# Side-chain changes in a minibinder for a bacterial phosphoribosyltransferase domain-containing protein

The target is a bacterial phosphoribosyltransferase domain-containing protein, possibly just one domain of it.

Target sequence: MSVLSVLRQVLADKACFLCGEESALPICHRCASSFRACDPGWSDSHLAAGPASGFSAYWYEGTLRQAILQMKVQGEYQLAGQLSGMLTGLARALPLGDRPVFVPIPRFGARDERGPRHFPHVACRILSAGFDGDYGSGLLLKTRRTPLQTQLSDMKRLKNVDGVFELSSNAAGELRGRTVVIVDDVLTTGATVCTATNVILQARPHQCLYLTLARSRATIRSGF

Starting binder: MRKLTKEDYEKMFELKLEVIRIARRLGIDLETEPPEDIVAKFVEKEGYDPFLLAMLIIRIGKLRGYELTEEFLERLAKKADEKYEKLKR

Here is the predicted structure of the unmutated complex.
């Protein structure tokens, strides 16, 4: 068996990453149909970090939670392409207007040039092509490394992201008057998206929306 | 062409880790060295194992954020084949 024949079979991805059944896609139709869509995805300000407007595609639970964990922890980045495609389908309901700018939530500062491998960057590239928009790489920068937020109380999580993001020197020219969509994988407390939104608004966009693949149910205010 | 078995996928999962160990032992930086040179070094030092070399090529592409296009895969697989043929002398 040649190297190329192994590559072709592995990347054809004949087995679902979640259930192991034969599948043309990294996640088979059965597993993907078990993802619970948010209804509606549009959210006004009940995030602890402050107001932010945006959409989340699915609840962060069940097989989707497993897929995201595999993507992030085990390095199974083949999932990012499919999951980004699903996000694009749902984003068609957003009022994006002409030539939106998709800005990924950065994981590390400019020194980490591996950013293009991470889901927010993969998603922004796919979304920009799908909406005839721009991939806003390098416009939003992370200035320090944040501790894992699951190790902190909610109040520490909110405070821990303060001052974390900044705009690059050319961001104002690229973002002014545009619909800006900040993209991340999971919305938990909303600290990341709210902090990023506040920084983006300094560039005076037409509007700033967030778009995440998943949302934690703990984000939603209890009581209805 | 033989279909990959469950045992083949289990082997390849272990080889993902082994690629990292081999690169470290050989002093290879998977993120910055020319991909063709990395592949040739693996063939020279570890021999022609199609599963190991496939995991290496995928790892290089994923680490660098490359789209794993047919052109990328063919180019590096060809380099592995060429190096192996030279070593069979």
């Amino acid at each position: 068996m040649s190297v190329l024949s192994v590559l072709r079979q592995v990347l054809a991805d004949k087995a679902c990453f979640l259930c192991g059944e034969e599948s043309a896609l990294p996640i088979c139709h059965r597993c993907a149909s078990s993802f619970r869509a948010c209804d509606p995805g549009w959210s006004d300000s009940h995030l602890a970090a402050g107001p932010a407007s945006g959409f989340s595609a699915y609840w962060y639970e069940g097989t989707l939670r497993q897929a995201i964990l595999q993507m992030k922890v085990q390095g199974e980045y083949q999932l990012a392409g499919q999951l980004s495609g699903m996000l694009t389908g749902l984003a068609r309901a957003l009022p994006l207007g002409d030539r939106p700018v998709f800005v990924p939530i950065p994981r590390f500062g400019a020194r980490d040039e591996r950013g293009p491998r991470h889901f927010p960057h993969v998603a922004c590239r796919i979304l920009s092509a799908g909406f005839d928009g721009d991939y806003g790489s390098g416009l939003l920068l992370k200035t320090r490394r944040t501790p894992l937020q699951t190790q902190l109380s909610d109040m520490k999580r909110l405070k821990n992201v303060d001052g974390v993001f900044e705009l690059s020197s050319n961001a104002a020219g690229e973002l002014r008057g545009r619909t800006v969509v900040i993209v991340d994988d999971v919305l938990t407390t909303g600290a990341t998206v709210c902090t990023a939104t506040n920084v983006i608004l300094q560039a005076r966009p037409h509007q700033c929306l967030y778009l995440t693949l998943a949302r934690s149910r703990a984000t939603i205010r209890s009581g209805f | 062409m033989r279909k990959l078995t469950k045992e083949d996928y289990e082997k390849m999962f272990e080889l993902k880790l082994e690629v990292i160990r081999i690169a470290r032992r050989l002093g290879i930086d998977l993120e910055t060295e020319p991909p063709e040179d990395i592949v040739a070094k693996f063939v020279e030092k570890e021999g022609y194992d199609p599963f190991l070399l496939a995991m290496l090529i995928i790892r290089i592409g994923k680490l660098r954020g490359y789209e794993l296009t047919e052109e990328f895969l063919e180019r590096l697989a060809k380099k592995a084949d060429e190096k192996y043929e030279k070593l069979k002398r």

All structures and binding effects described here come from computation, not from experiment.

## 1. Glu31Gln

The binder's Glu31 lies in a loop and makes no lasting contact with the target. With glutamine there, predicted binding is essentially unchanged. Gln31 also finds no partner, so the charge probably matters little in this arrangement. The starting design remains the parent.

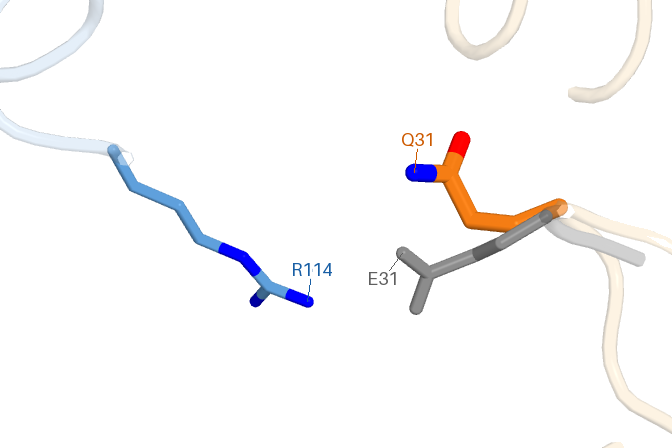
Glu31Gln near target Arg114, with the old side chain in gray, the new one in orange and target residues in blue. In every panel, a dashed line is a polar contact in that particular model; the discussion ignores those that don't recur across predictions.

## 2. Leu52Arg/Leu63Gln

Both leucines belong to the binder's helix 3, and neither engages the target. Predicted binding stays about level, and the parent is kept. The polar replacements make no contacts either. Binder Tyr48 loses its hydrogen bond to the backbone of target Val3, apparently at little cost.

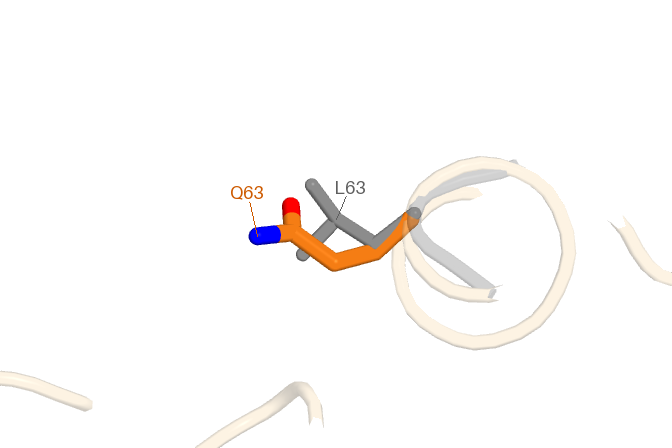
Leu63Gln, with the old binder laid onto the new pose and no target residue close enough to draw.

## 3. Lys6Asp/Leu73Ile

Binder Lys6, in helix 1, has no regular partner, while Leu73, in helix 4, rests against target Leu7 and Leu11. Predicted binding is much stronger, and this candidate becomes the parent.

Asp6 stays clear of the target, but Ile73 adds target Leu4 to the existing contacts. The binder also repositions. Its Tyr9 now hydrogen-bonds to target Lys14 and touches Gln78, and its Lys16 bonds to the backbone of target Gly81, while its N-terminus gives up some contacts. Isoleucine branches closer to the backbone and may fit this hydrophobic patch better, though neither mutation is tested alone.

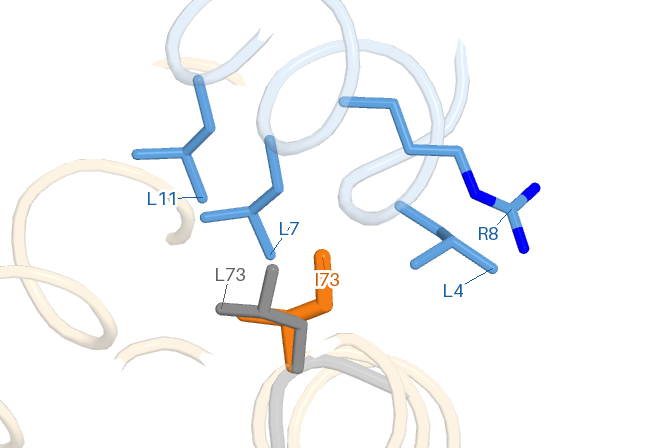
Leu73Ile beside target Leu4, Leu7, Arg8 and Leu11, with the old binder laid onto the new pose.

## 4. Lys62Met

Lys62, in the binder's helix 3, leans on Leu25 in a target loop. Methionine makes predicted binding stronger and is carried into the new parent. Met62 touches the same leucine, so the likely gain is chemical: a similarly long, flexible side chain covers a nonpolar surface without bringing along a charge that needs water.

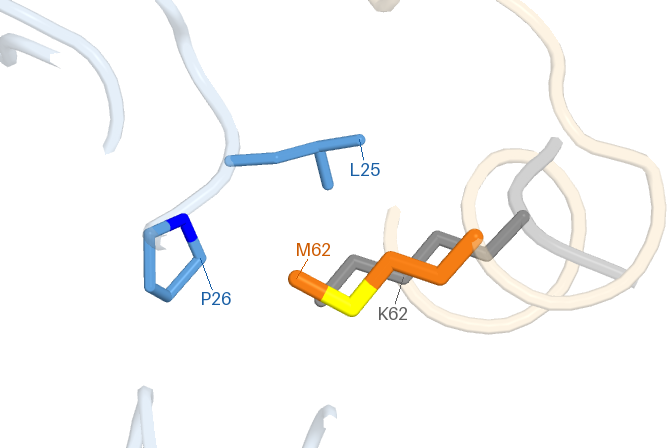
Lys62Met beside target Leu25 and Pro26.

## 5. Met1Tyr/Pro50Met

The binder's Met1 touches target Gln9, and its Pro50, in helix 3, meets target Met1 and Val3. The pair leaves predicted binding much as it was, so the parent stands. Tyr1 additionally reaches target Arg8 and Ala12, and Met50 adds Ser2 and Val6. Touching more residues need not mean a better fit.

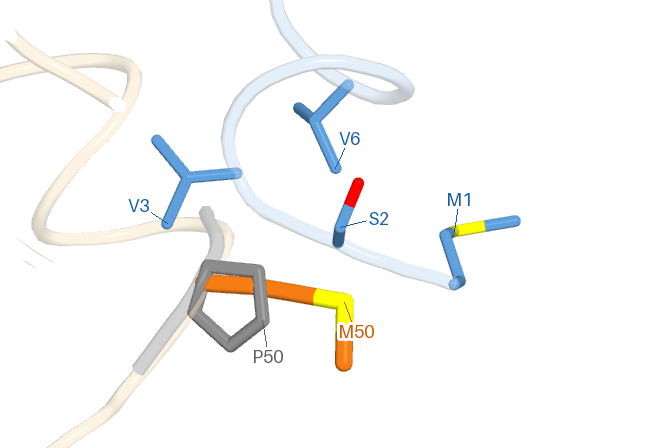
Pro50Met among target Met1, Ser2, Val3 and Val6.

## 6. Lys16Asn/Met55Phe

In the binder, Lys16 hydrogen-bonds to the backbone of target Gly81, and Met55 lies against target Val10. There is no real change in predicted binding, and neither mutation is kept.

The shorter Asn16 loses the bond, while Phe55 retains Val10. Elsewhere, binder Asp6 and Glu10 form salt bridges with target Arg117 and Arg125, respectively, and binder Tyr9 releases target Lys14. These gains and losses may cancel.

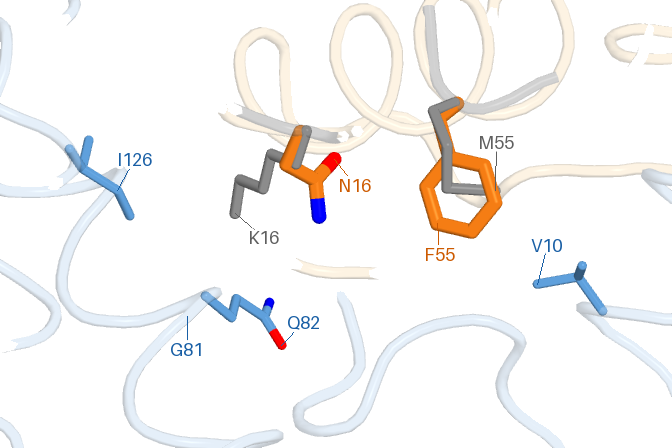
Lys16Asn/Met55Phe with target Val10, Gly81, Gln82 and Ile126.

## 7. Arg21Gln

Arg21, in the binder's helix 1, touches target Ala129. Predicted binding is far weaker with glutamine, so the parent keeps arginine. Gln21 still touches Ala129, and the contacts do not explain the drop. Arginine's reach or positive charge may matter.

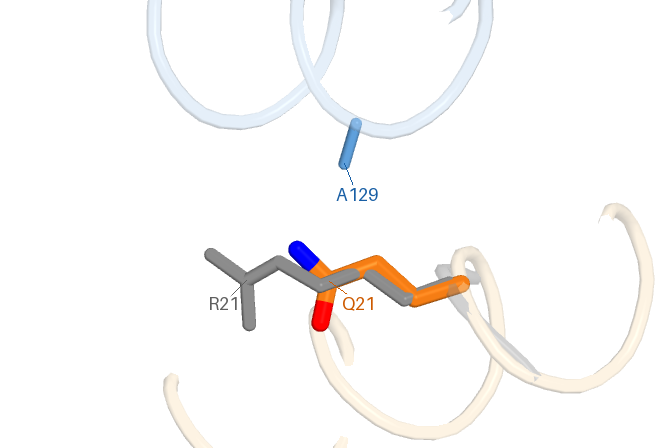
Arg21Gln beside target Ala129.

## 8. Leu17Thr

One helical turn earlier, binder Leu17 sits against target Arg125 and Ile126. This candidate's predicted binding is much weaker, and it is set aside.

Thr17 holds only Ile126. Binder Phe13 loses its own contact with that isoleucine, and the hydrogen bonds from binder Tyr9 and Lys16 disappear, although some N-terminal contacts return. Threonine is smaller, more polar and less suited to helices, so it probably loosens this whole stretch of the interface.

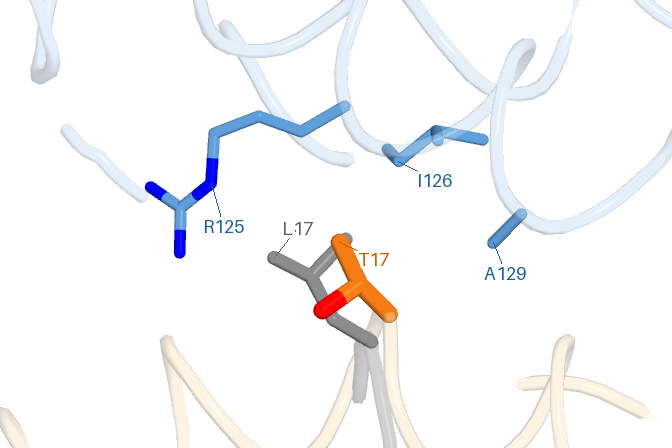
Leu17Thr facing target Arg125, Ile126 and Ala129.

## 9. Ile20Phe/Leu68Phe

The binder's Ile20, in helix 1, contacts target Ala129, and its loop residue Leu68 contacts target Leu11 and Ala24. Together the mutations give far weaker predicted binding, and the parent is retained. Phe20 extends to target Gly130 and Phe68 to target Leu25. One or both rigid rings may be too bulky, but the pair cannot tell us which.

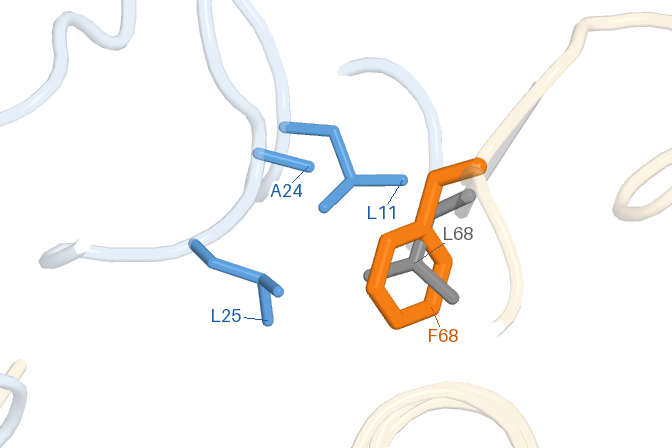
Leu68Phe with target Leu11, Ala24 and Leu25.

## 10. Ile20Leu/Arg59Phe

Binder Ile20 again starts against target Ala129, while Arg59, in helix 3, only grazes target Thr88. Predicted binding holds roughly steady, leaving the parent in place. Leu20 touches both Ile126 and Ala129 of the target, and Phe59 has no partner. Position 20 appears to accept another aliphatic residue of the same size.

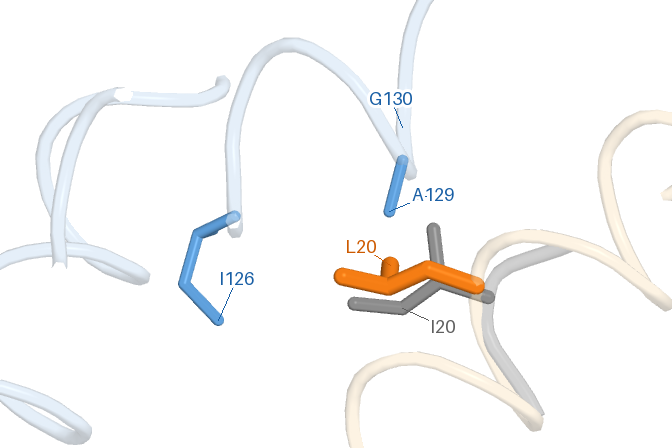
Ile20Leu near target Ile126, Ala129 and Gly130.

## 11. Leu53Arg/Ala80Glu

Leu53, in the binder's helix 3, rests on target Val3, which Ala80, in helix 4, just brushes. Predicted binding becomes much weaker, and both mutations are dropped.

Arg53 and Glu80 each contact Val3, and binder Tyr48 loses its bond to that residue's backbone. Candidate 2 tolerates losing that bond, so the likelier problem is charge crowded against a hydrophobic side chain. Either mutation, or both, could be responsible.

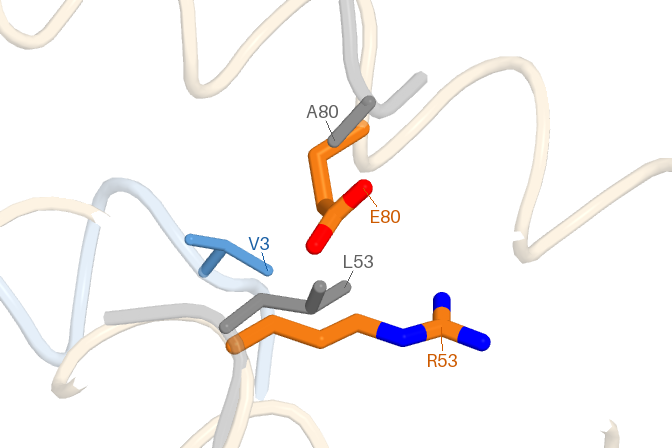
Leu53Arg/Ala80Glu around target Val3.

## 12. Met12Phe/Gly65His

Binder Met12, in helix 1, touches target Val10, and Gly65, in a binder loop, skims target His29. Predicted binding is about the same, so the parent carries on. Phe12 keeps the valine contact and His65 remains at the margin. As at position 55, the surface around Val10 seems to accommodate either methionine or phenylalanine.

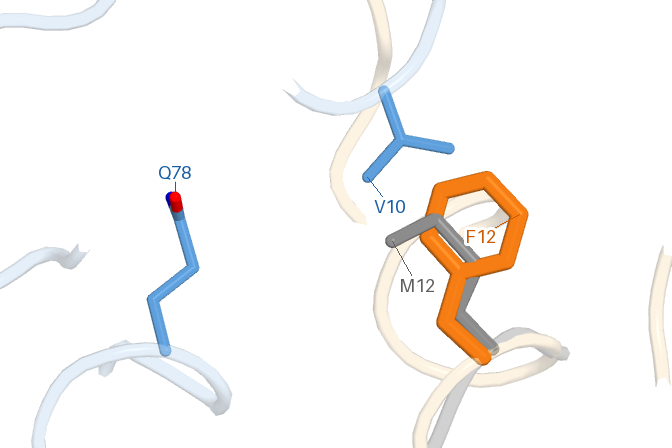
Met12Phe near target Val10 and Gln78.

## 13. Leu68Lys

Binder Leu68 lies against target Leu11 and Ala24. Lysine makes little difference to predicted binding and is not adopted. Lys68 loses both contacts, which suggests they are dispensable. Its flexible chain may simply turn toward water, an escape less available to the ring in candidate 9.

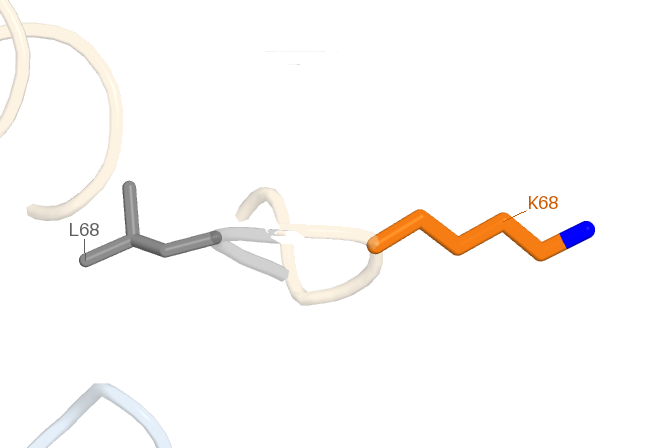
Leu68Lys, with the old binder laid onto the new pose and no target residue within drawing range.

## 14. Val19Ala/Lys83Gln

Neither Val19, in the binder's helix 1, nor Lys83, in helix 4, is in regular contact with the target. Predicted binding comes out stronger, making this the parent.

The new residues also stay off the interface. Binder Arg24 gains contact with target Phe131 and binder Arg59 hydrogen-bonds to target Thr88, while the bond from binder Lys16 is lost. The effect is presumably indirect, perhaps through alanine's preference for helices, but the two mutations cannot be separated.

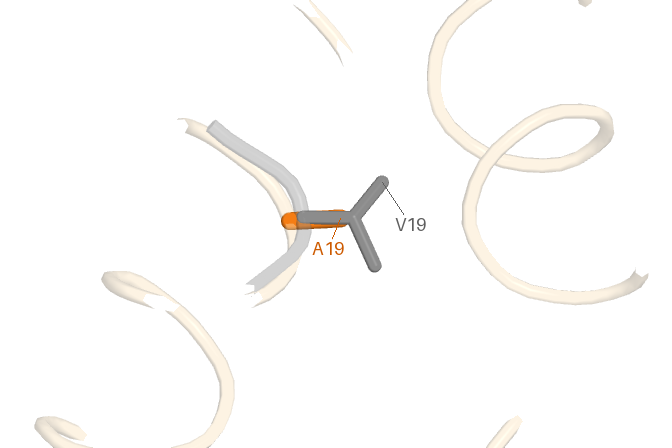
Val19Ala, with no target residue near enough to show.

## 15. Gly61Ala/Arg89Ser

Binder Gly61, in helix 3, and Arg89, at the C-terminus, both lack target partners. Predicted binding is effectively unaltered, and the parent stays. The replacements make no contacts, and a new one between binder Glu31 and target Arg92 brings no evident benefit.

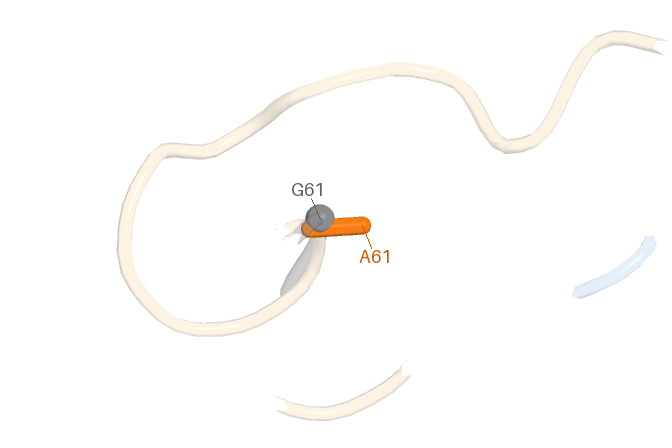
Gly61Ala, with no target residue close enough to appear.

## What this target wants from a binder

The best design is candidate 14, carrying Lys6Asp/Val19Ala/Lys62Met/Leu73Ile/Lys83Gln. Its predicted binding is far stronger than the starting design's, and its interface is modelled with confidence.

Final binder: MRKLTDEDYEKMFELKLEAIRIARRLGIDLETEPPEDIVAKFVEKEGYDPFLLAMLIIRIGMLRGYELTEEFIERLAKKADEQYEKLKR

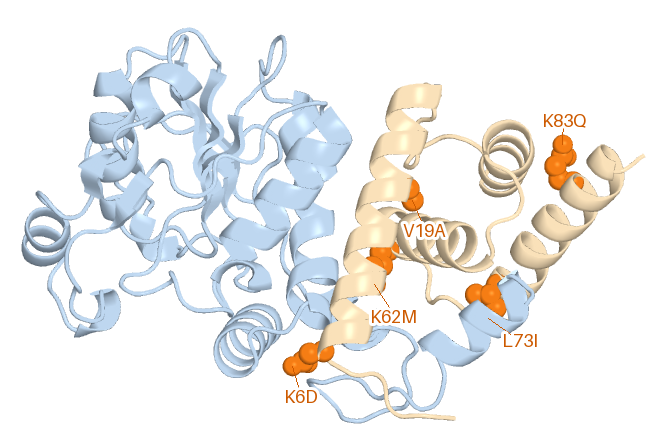
The final complex, with the target in pale blue, the binder in pale orange and side chains that differ from the start as orange spheres.

The predictions favor nonpolar cover for the target's N-terminal helix, from Val3 to Leu11. Binder Leu53, Ala54, Ile57, Ile58, Ile73 and Ala77 provide it, with methionine or phenylalanine at 12 and 55. Alongside, binder Glu70 and Glu74 pair with target Arg8. Against target Leu25, methionine is preferred to lysine at binder position 62.

The binder's helix 1 covers another patch, around target Arg125, Ile126 and Ala129. Here the predictions favor keeping Leu17, Arg21 and isoleucine or leucine at 20. Binder Phe13 adds aromatic contact, and Glu14 and Arg24 form salt bridges with target Arg125 and Asp132, though these three positions are not varied.

The changes to avoid, by prediction, are a small polar residue at binder position 17, glutamine at 21, paired charges at 53 and 80, and paired aromatic rings at 20 and 68. Extra contacts alone are a poor guide, since fit and matching chemistry appear to matter more.